Minibinder variants against a Bacteroidota tetratricopeptide repeat protein

The target was a tetratricopeptide repeat protein from Bacteroidota, possibly a single domain of it. Its site spanned helices and adjoining loops, mixing nonpolar side chains with polar and acidic ones.

Target sequence: MTGIKKSKNELLKDARLQELEGKTEDAIKSYNLVISKDPLQAGAYNRLMILYRKLKEYKKELAIIKQAIAAYEKDFKDDQQTWKKANSKSARLSLSLAKSMGLLNDKGLPVYEESQIISWRKRMETVQKKIKTPAKPQKKKPTKRLKKQN

Starting minibinder, 79 residues: SLTDAERRARRASRRRLSMAELDAIIYGVLRDVAAVRGEPTTEERLEIADRNGIYLTSDEVEMFWNALLELLEALAAMA

Folding the sequences together gives this model.
Amino acid sequence: MTGIKKSKNELLKDARLQELEGKTEDAIKSYNLVISKDPLQAGAYNRLMILYRKLKEYKKELAIIKQAIAAYEKDFKDDQQTWKKANSKSARLSLSLAKSMGLLNDKGLPVYEESQIISWRKRMETVQKKIKTPAKPQKKKPTKRLKKQN
Amino acid sequence: SLTDAERRARRASRRRLSMAELDAIIYGVLRDVAAVRGEPTTEERLEIADRNGIYLTSDEVEMFWNALLELLEALAAMA
Repeated sequence: MTGIKKSKNELLKDARLQELEGKTEDAIKSYNLVISKDPLQAGAYNRLMILYRKLKEYKKELAIIKQAIAAYEKDFKDDQQTWKKANSKSARLSLSLAKSMGLLNDKGLPVYEESQIISWRKRMETVQKKIKTPAKPQKKKPTKRLKKQN
Repeated sequence: SLTDAERRARRASRRRLSMAELDAIIYGVLRDVAAVRGEPTTEERLEIADRNGIYLTSDEVEMFWNALLELLEALAAMA
């Protein structure tokens, strides 16, 4: 019962400290807690992608990329739904214009995406190639520790 | 005028656009296009986008503009 809930900022700080201390698995757990509390925390997604890349866990890296993109798409769709309720008389016209002007695609998502989303889609393509045609198998060595002694 | 690098930077630093902000962009662009005499130059197209907070690169502005022209032609055909 003693679990005082940590804020997302405290969890993010914990995760970065754990990463700097080489406690990679703890850092991953903390970053995942961050995104569970704030699904739009791009920094946490980016650190998870980097950590899974270093561990050569490409399927997990791919899953995190997909999760980040889906979270941002869901957030835009949630905003659109709220906006429709507040603007019920004009919503259909505005959506039709946005699609006709090429600002929204047929799914109602932005055609011109933020740089971060574009970067994640590019990273996803690279990771998918690593999964389909992996490099020559690495020897079964433990993952490199990221521990700092000083 | 902005470079493509500066446009990417401004877009990357901006919060996600809400639907209300997108709606305002639509009307702002239509207003600014109506104010241009004749067909806007590439620089005028970029300025209209920049002024309305879209921040398209040179490659992206062509796609956006072609979609806008199709809309305007469709609206004119309805008259």

Nothing was measured: all structures and effects on binding were model predictions. Initially, the binder's helix 2 lay against target residues including Phe76, Trp83, Leu97 and Met101, while helix 4 reached Met101 and Tyr112. Each mutant was made from, and compared with, the best design so far, called the reference.

1. The I26Y mutant's predicted grip on the target was far looser than the starting design's. Ile26, in binder helix 2, had rested against target Leu97, Ala98 and Met101. With tyrosine the complex could not be modelled reliably, suggesting that a large ring with a polar tip fitted this nonpolar patch poorly.

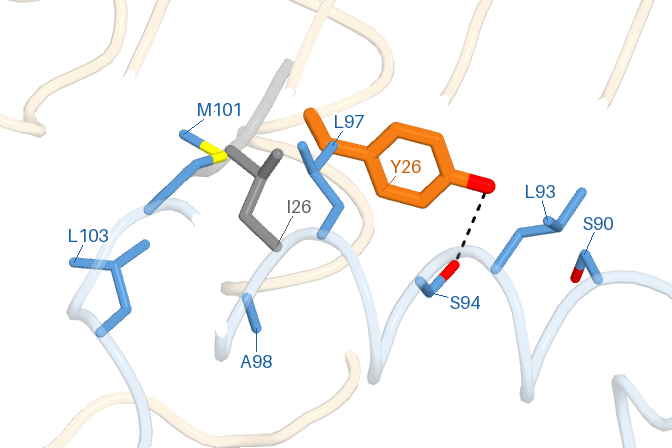
I26Y is shown near target Leu97, Ala98 and Met101, with the old side chain gray, the new one orange and target residues blue. Only one of the repeated predictions is pictured each time, with dashes for its possible hydrogen bonds; the discussion ignores those that don't recur across predictions.

2. Next came S18H/L22M, which greatly diminished predicted binding. Binder loop residue Ser18 had only grazed target Asp79, whereas Leu22 in helix 2 had packed against target Phe76 and Leu104. No dependable pose emerged. Disturbed leucine packing was a plausible cause, but neither replacement was tried alone.

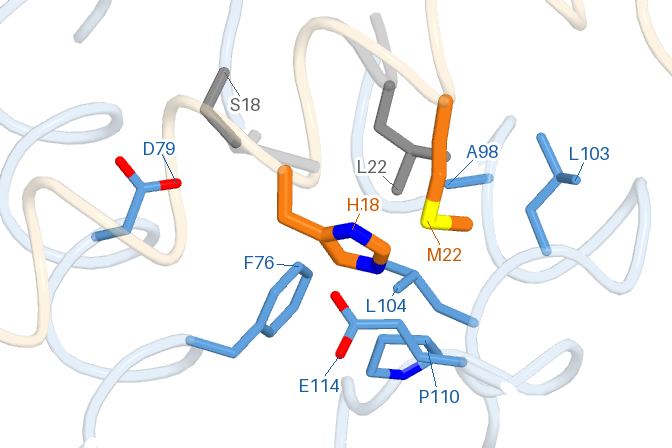
S18H/L22M is laid onto the earlier pose, near target Phe76, Asp79 and Leu104.

3. Against the target, R16M made for a far worse predicted binder. From a binder loop, Arg16 had formed a salt bridge with target Asp75, leaned on Phe76 and made a backbone hydrogen bond to Glu114. Uncharged methionine could not supply that bridge, but the mutant's placement was too uncertain to show what mattered.

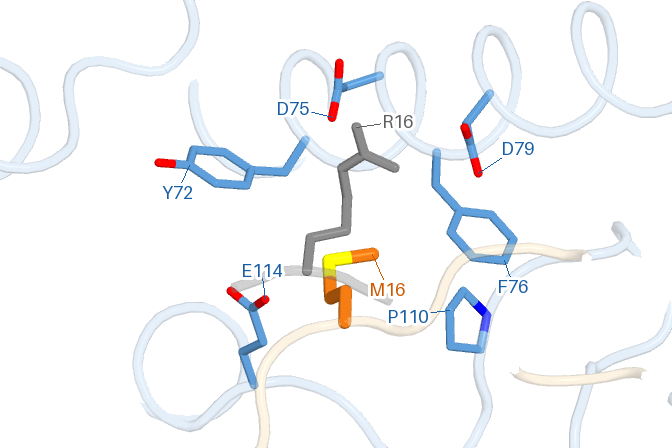
R16M is shown with target Asp75, Phe76 and Glu114.

4. The F64M mutant's modelled binding far outperformed the reference. In binder helix 4, Phe64 had contacted target Leu103 and Tyr112; Met64 lay against target Met101 instead. Binder Arg11 gained contact with target Tyr112, while binder Leu71 left Met101. A flexible nonpolar chain may have settled more easily here than a rigid ring. This mutant became the reference.

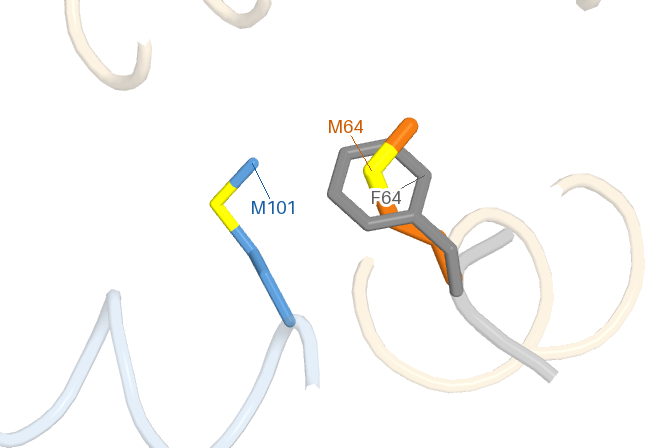
F64M is shown beside target Met101, with the old binder laid onto the new pose.

5. L17R/M19W brought a large loss of predicted affinity. Binder loop residue Leu17 had merely brushed target Phe76. Met19, in helix 2, had nestled among target Gln80, Trp83, Leu95 and Leu104, with a backbone hydrogen bond to Asp79. The mutant lacked a convincing pose. Tryptophan may have overfilled that space, although the added charge could also have contributed.

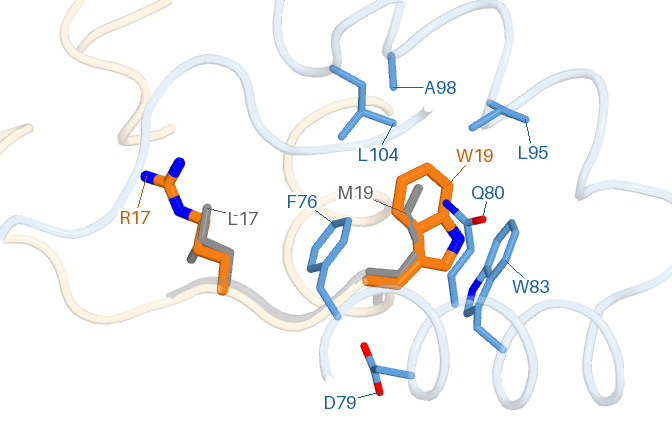
L17R/M19W is shown with target Phe76, Gln80, Trp83, Leu95 and Leu104.

6. The M19H mutant's computed grip was far looser than the reference's. This time binder Met19 alone was replaced, and again no bound arrangement could be trusted. A rigid, polar histidine was probably a poor substitute for a pliable chain among target Trp83, Leu95 and Leu104.

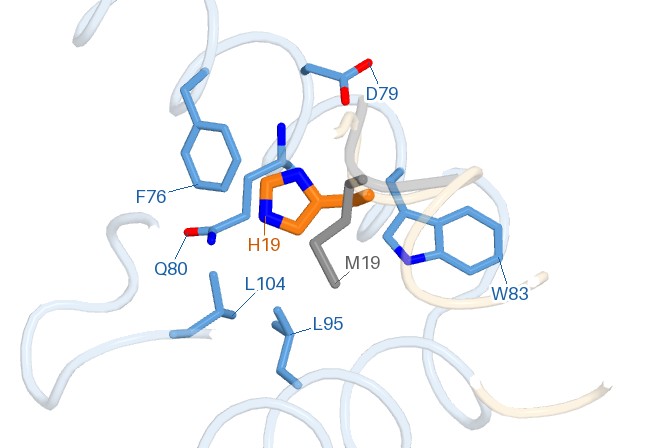
M19H is shown among target Gln80, Trp83, Leu95 and Leu104.

7. Next came R14Q/L68A, which enhanced predicted binding. Binder loop residue Arg14 had skimmed target Glu114, and Leu68 in helix 4 had rested on target Met101. Neither new residue held a steady contact, but binder Leu71 regained Met101. The smaller alanine might have let helix 4 settle, though the two effects were not separated. Both replacements joined F64M in the reference.

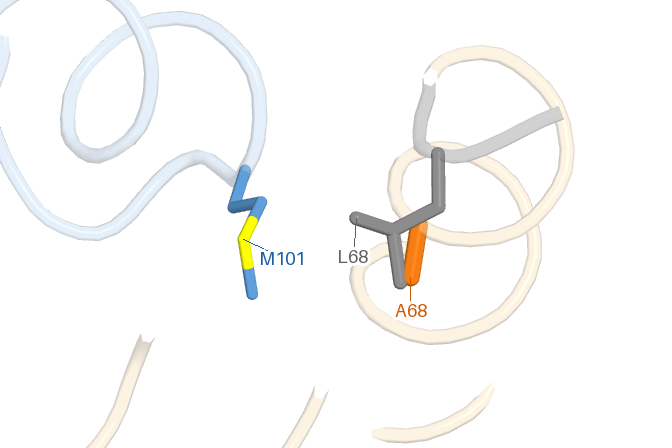
L68A is shown beside target Met101.

8. On the updated reference, M19H made for a far worse predicted binder. Binder Met19 had retained its contacts, including target Trp83, Leu95 and Leu104, and histidine again left the complex unresolved. The same result on two backgrounds strengthened the case for a flexible nonpolar side chain here.

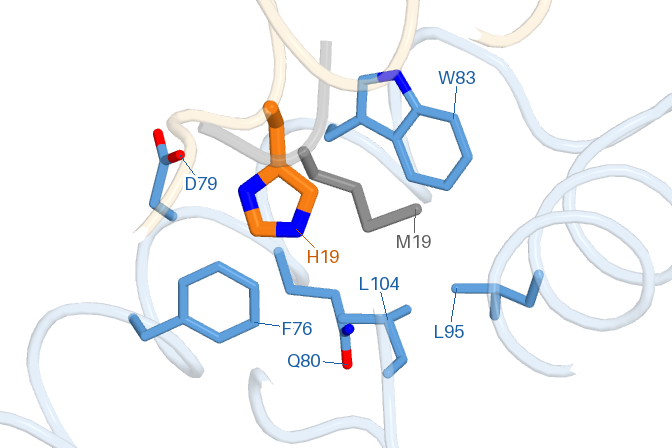
M19H is shown with target Phe76, Asp79, Trp83 and Leu104.

9. The I25M mutant's modelled binding fell far below the reference. In binder helix 2, Met25 turned isoleucine's glancing contact with target Leu103 into full packing. The pose shifted, adding contacts such as binder Leu30 with target Leu97. However, binder Met19 lost target Leu95 and Leu104, and binder Asp23 lost its hydrogen bond to target Ser94. The local gain apparently did not repay the wider disturbance.

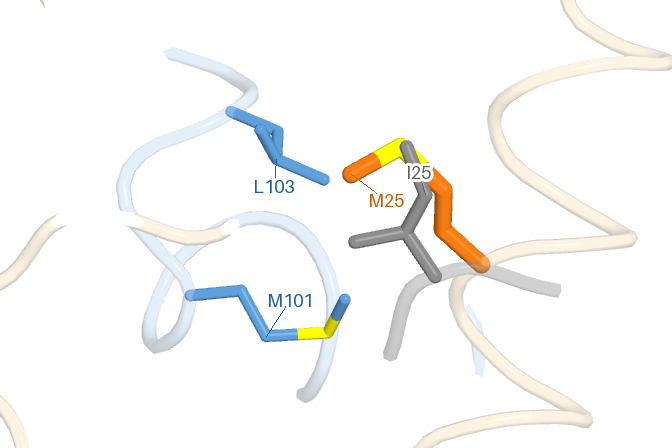
I25M is shown beside target Met101 and Leu103.

10. R16S left predicted affinity about level. Binder Arg16 had engaged target Asp75 and Phe76; in a shifted pose, serine hydrogen-bonded to the backbone of target Tyr112 and lay against Glu113 and Glu114. These and other gains may have offset contacts lost by binder Met19. The salt bridge therefore seemed dispensable on this background, with serine offering a hydroxyl that methionine lacked. The reference kept Arg16.

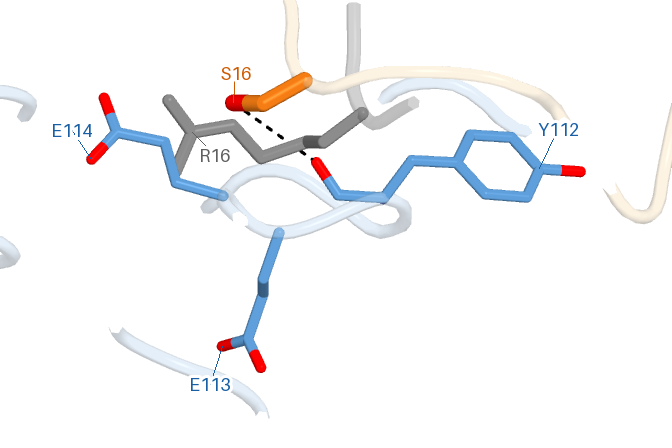
R16S is shown with target Tyr112, Glu113 and Glu114, with the old binder laid onto the new pose.

11. The A12L mutant's predicted grip was looser than the reference's. Ala12, in binder helix 1, had grazed target Ser115, while leucine found no steady partner. The binder moved, gaining hydrogen bonds to target Tyr112, but its Met19 lost target Leu95 and Leu104 and its Asp23 lost target Ser94. That exchange appeared unfavorable.

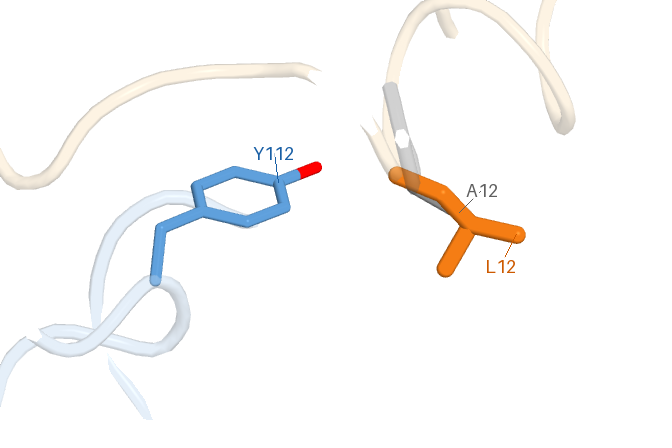
A12L is shown with target Tyr112, with the old binder laid onto the new pose.

12. Next came A5E/A20S, which left computed binding essentially unaffected. Binder position 5, in helix 1, had no lasting target contact with either side chain, and position 20, in helix 2, only brushed target Trp83 before and after. Their peripheral locations probably explained the tolerance. Neither replacement was kept.

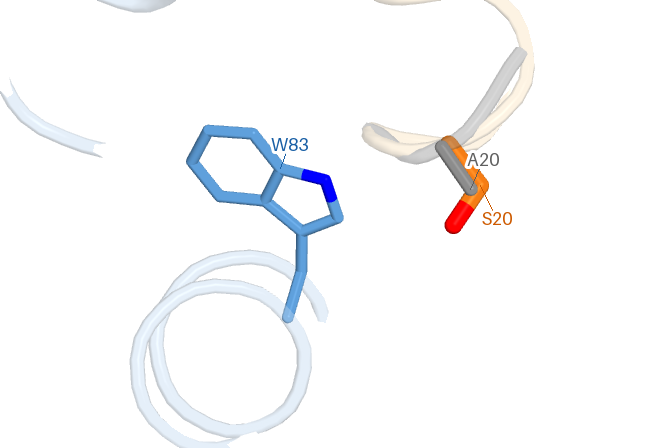
A20S is shown beside target Trp83.

13. Against the target, L71K made for a far worse predicted binder. Leu71, in binder helix 4, had covered target Leu97, Ser100 and Met101, and the mutant could not be placed with confidence. Burying a charge against this largely nonpolar surface was probably costly.

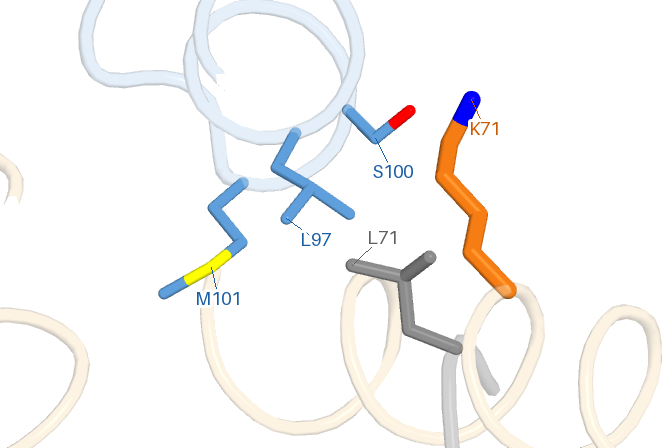
L71K is laid onto the earlier pose, near target Leu97, Ser100 and Met101.

14. The A67L mutant's modelled binding underperformed the reference. Ala67, in binder helix 4, had lightly touched target Ser100 and Met101; leucine pressed on Ser96 and Leu97 in a shifted pose. Binder Arg16 exchanged target Asp75 and Phe76 for Pro110, and binder Gln14 replaced Arg11 against target Tyr112. The added bulk may have forced a poorer overall fit.

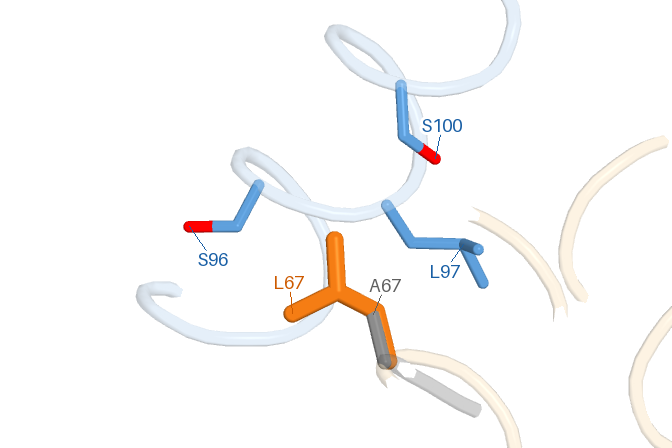
A67L is shown with target Ser96, Leu97 and Ser100, with the old binder laid onto the new pose.

15. A12R brought a large loss of predicted affinity. Binder Ala12's faint contact with target Ser115 disappeared, and arginine formed nothing steady. Binder Leu71 lost target Met101, while new contacts appeared with target Tyr72 and Leu97. Both larger residues tried here had fared worse than alanine, but the contacts did not explain so large a drop.

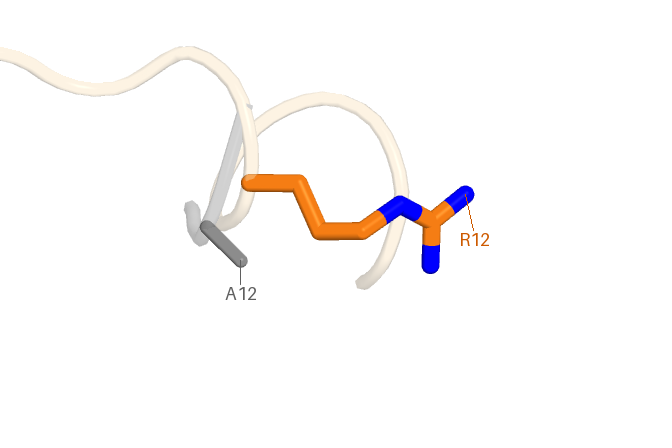
A12R is shown with the old binder laid onto the new pose and no target residue close enough to draw.

16. The Y27R mutant's predicted grip was tighter than the reference's. Tyr27, in binder helix 2, had lacked a steady partner, whereas arginine hydrogen-bonded to Asn87 in a target loop. Its long reach and polar tip probably suited that position. The pose shifted: binder Arg11 and Gln14 made new contacts with target Tyr112, and binder Arg16 left target Asp75 and Phe76 for Pro110. The replacement was kept.

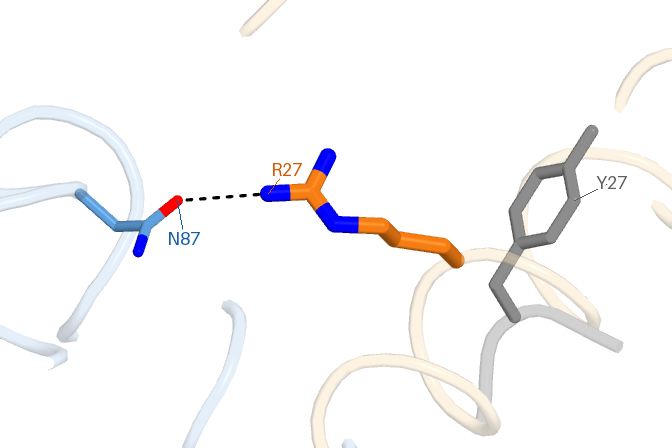
Y27R is shown beside target Asn87.

The best design overall carried R14Q/Y27R/F64M/L68A. Its predicted binding was far better than the starting design's, and its interface was modelled with confidence.

Final sequence: SLTDAERRARRASQRRLSMAELDAIIRGVLRDVAAVRGEPTTEERLEIADRNGIYLTSDEVEMMWNAALELLEALAAMA

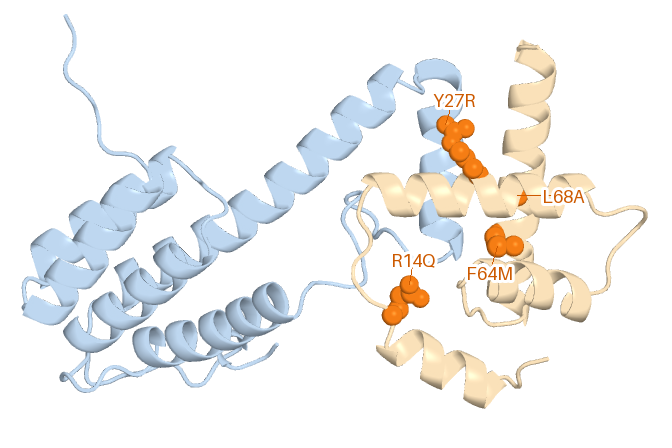
The final complex is shown with the target pale blue, the binder pale orange and side chains that differ from the start as orange spheres.

For this target, the predictions favored a nonpolar core on binder helices 2 and 4. In helix 2, that meant flexible Met19 against target Phe76 and Trp83, Leu22 against target Phe76, Leu103 and Leu104, and branched isoleucines at 25 and 26. In helix 4, it meant methionine at 64 against target Met101, small alanine at 67, and nonpolar Leu71, which ended beside target Leu93 and Ser94. Alanine at 68 was favored together with glutamine at 14.

Around that core, the predictions favored hydrogen bonds, notably binder Arg27 to target Asn87, and accepted arginine or serine at binder position 16. They argued against methionine at 16 or 25, rings at 19, 26 or 64, a charged lysine at 71, and added bulk at 12 or 67.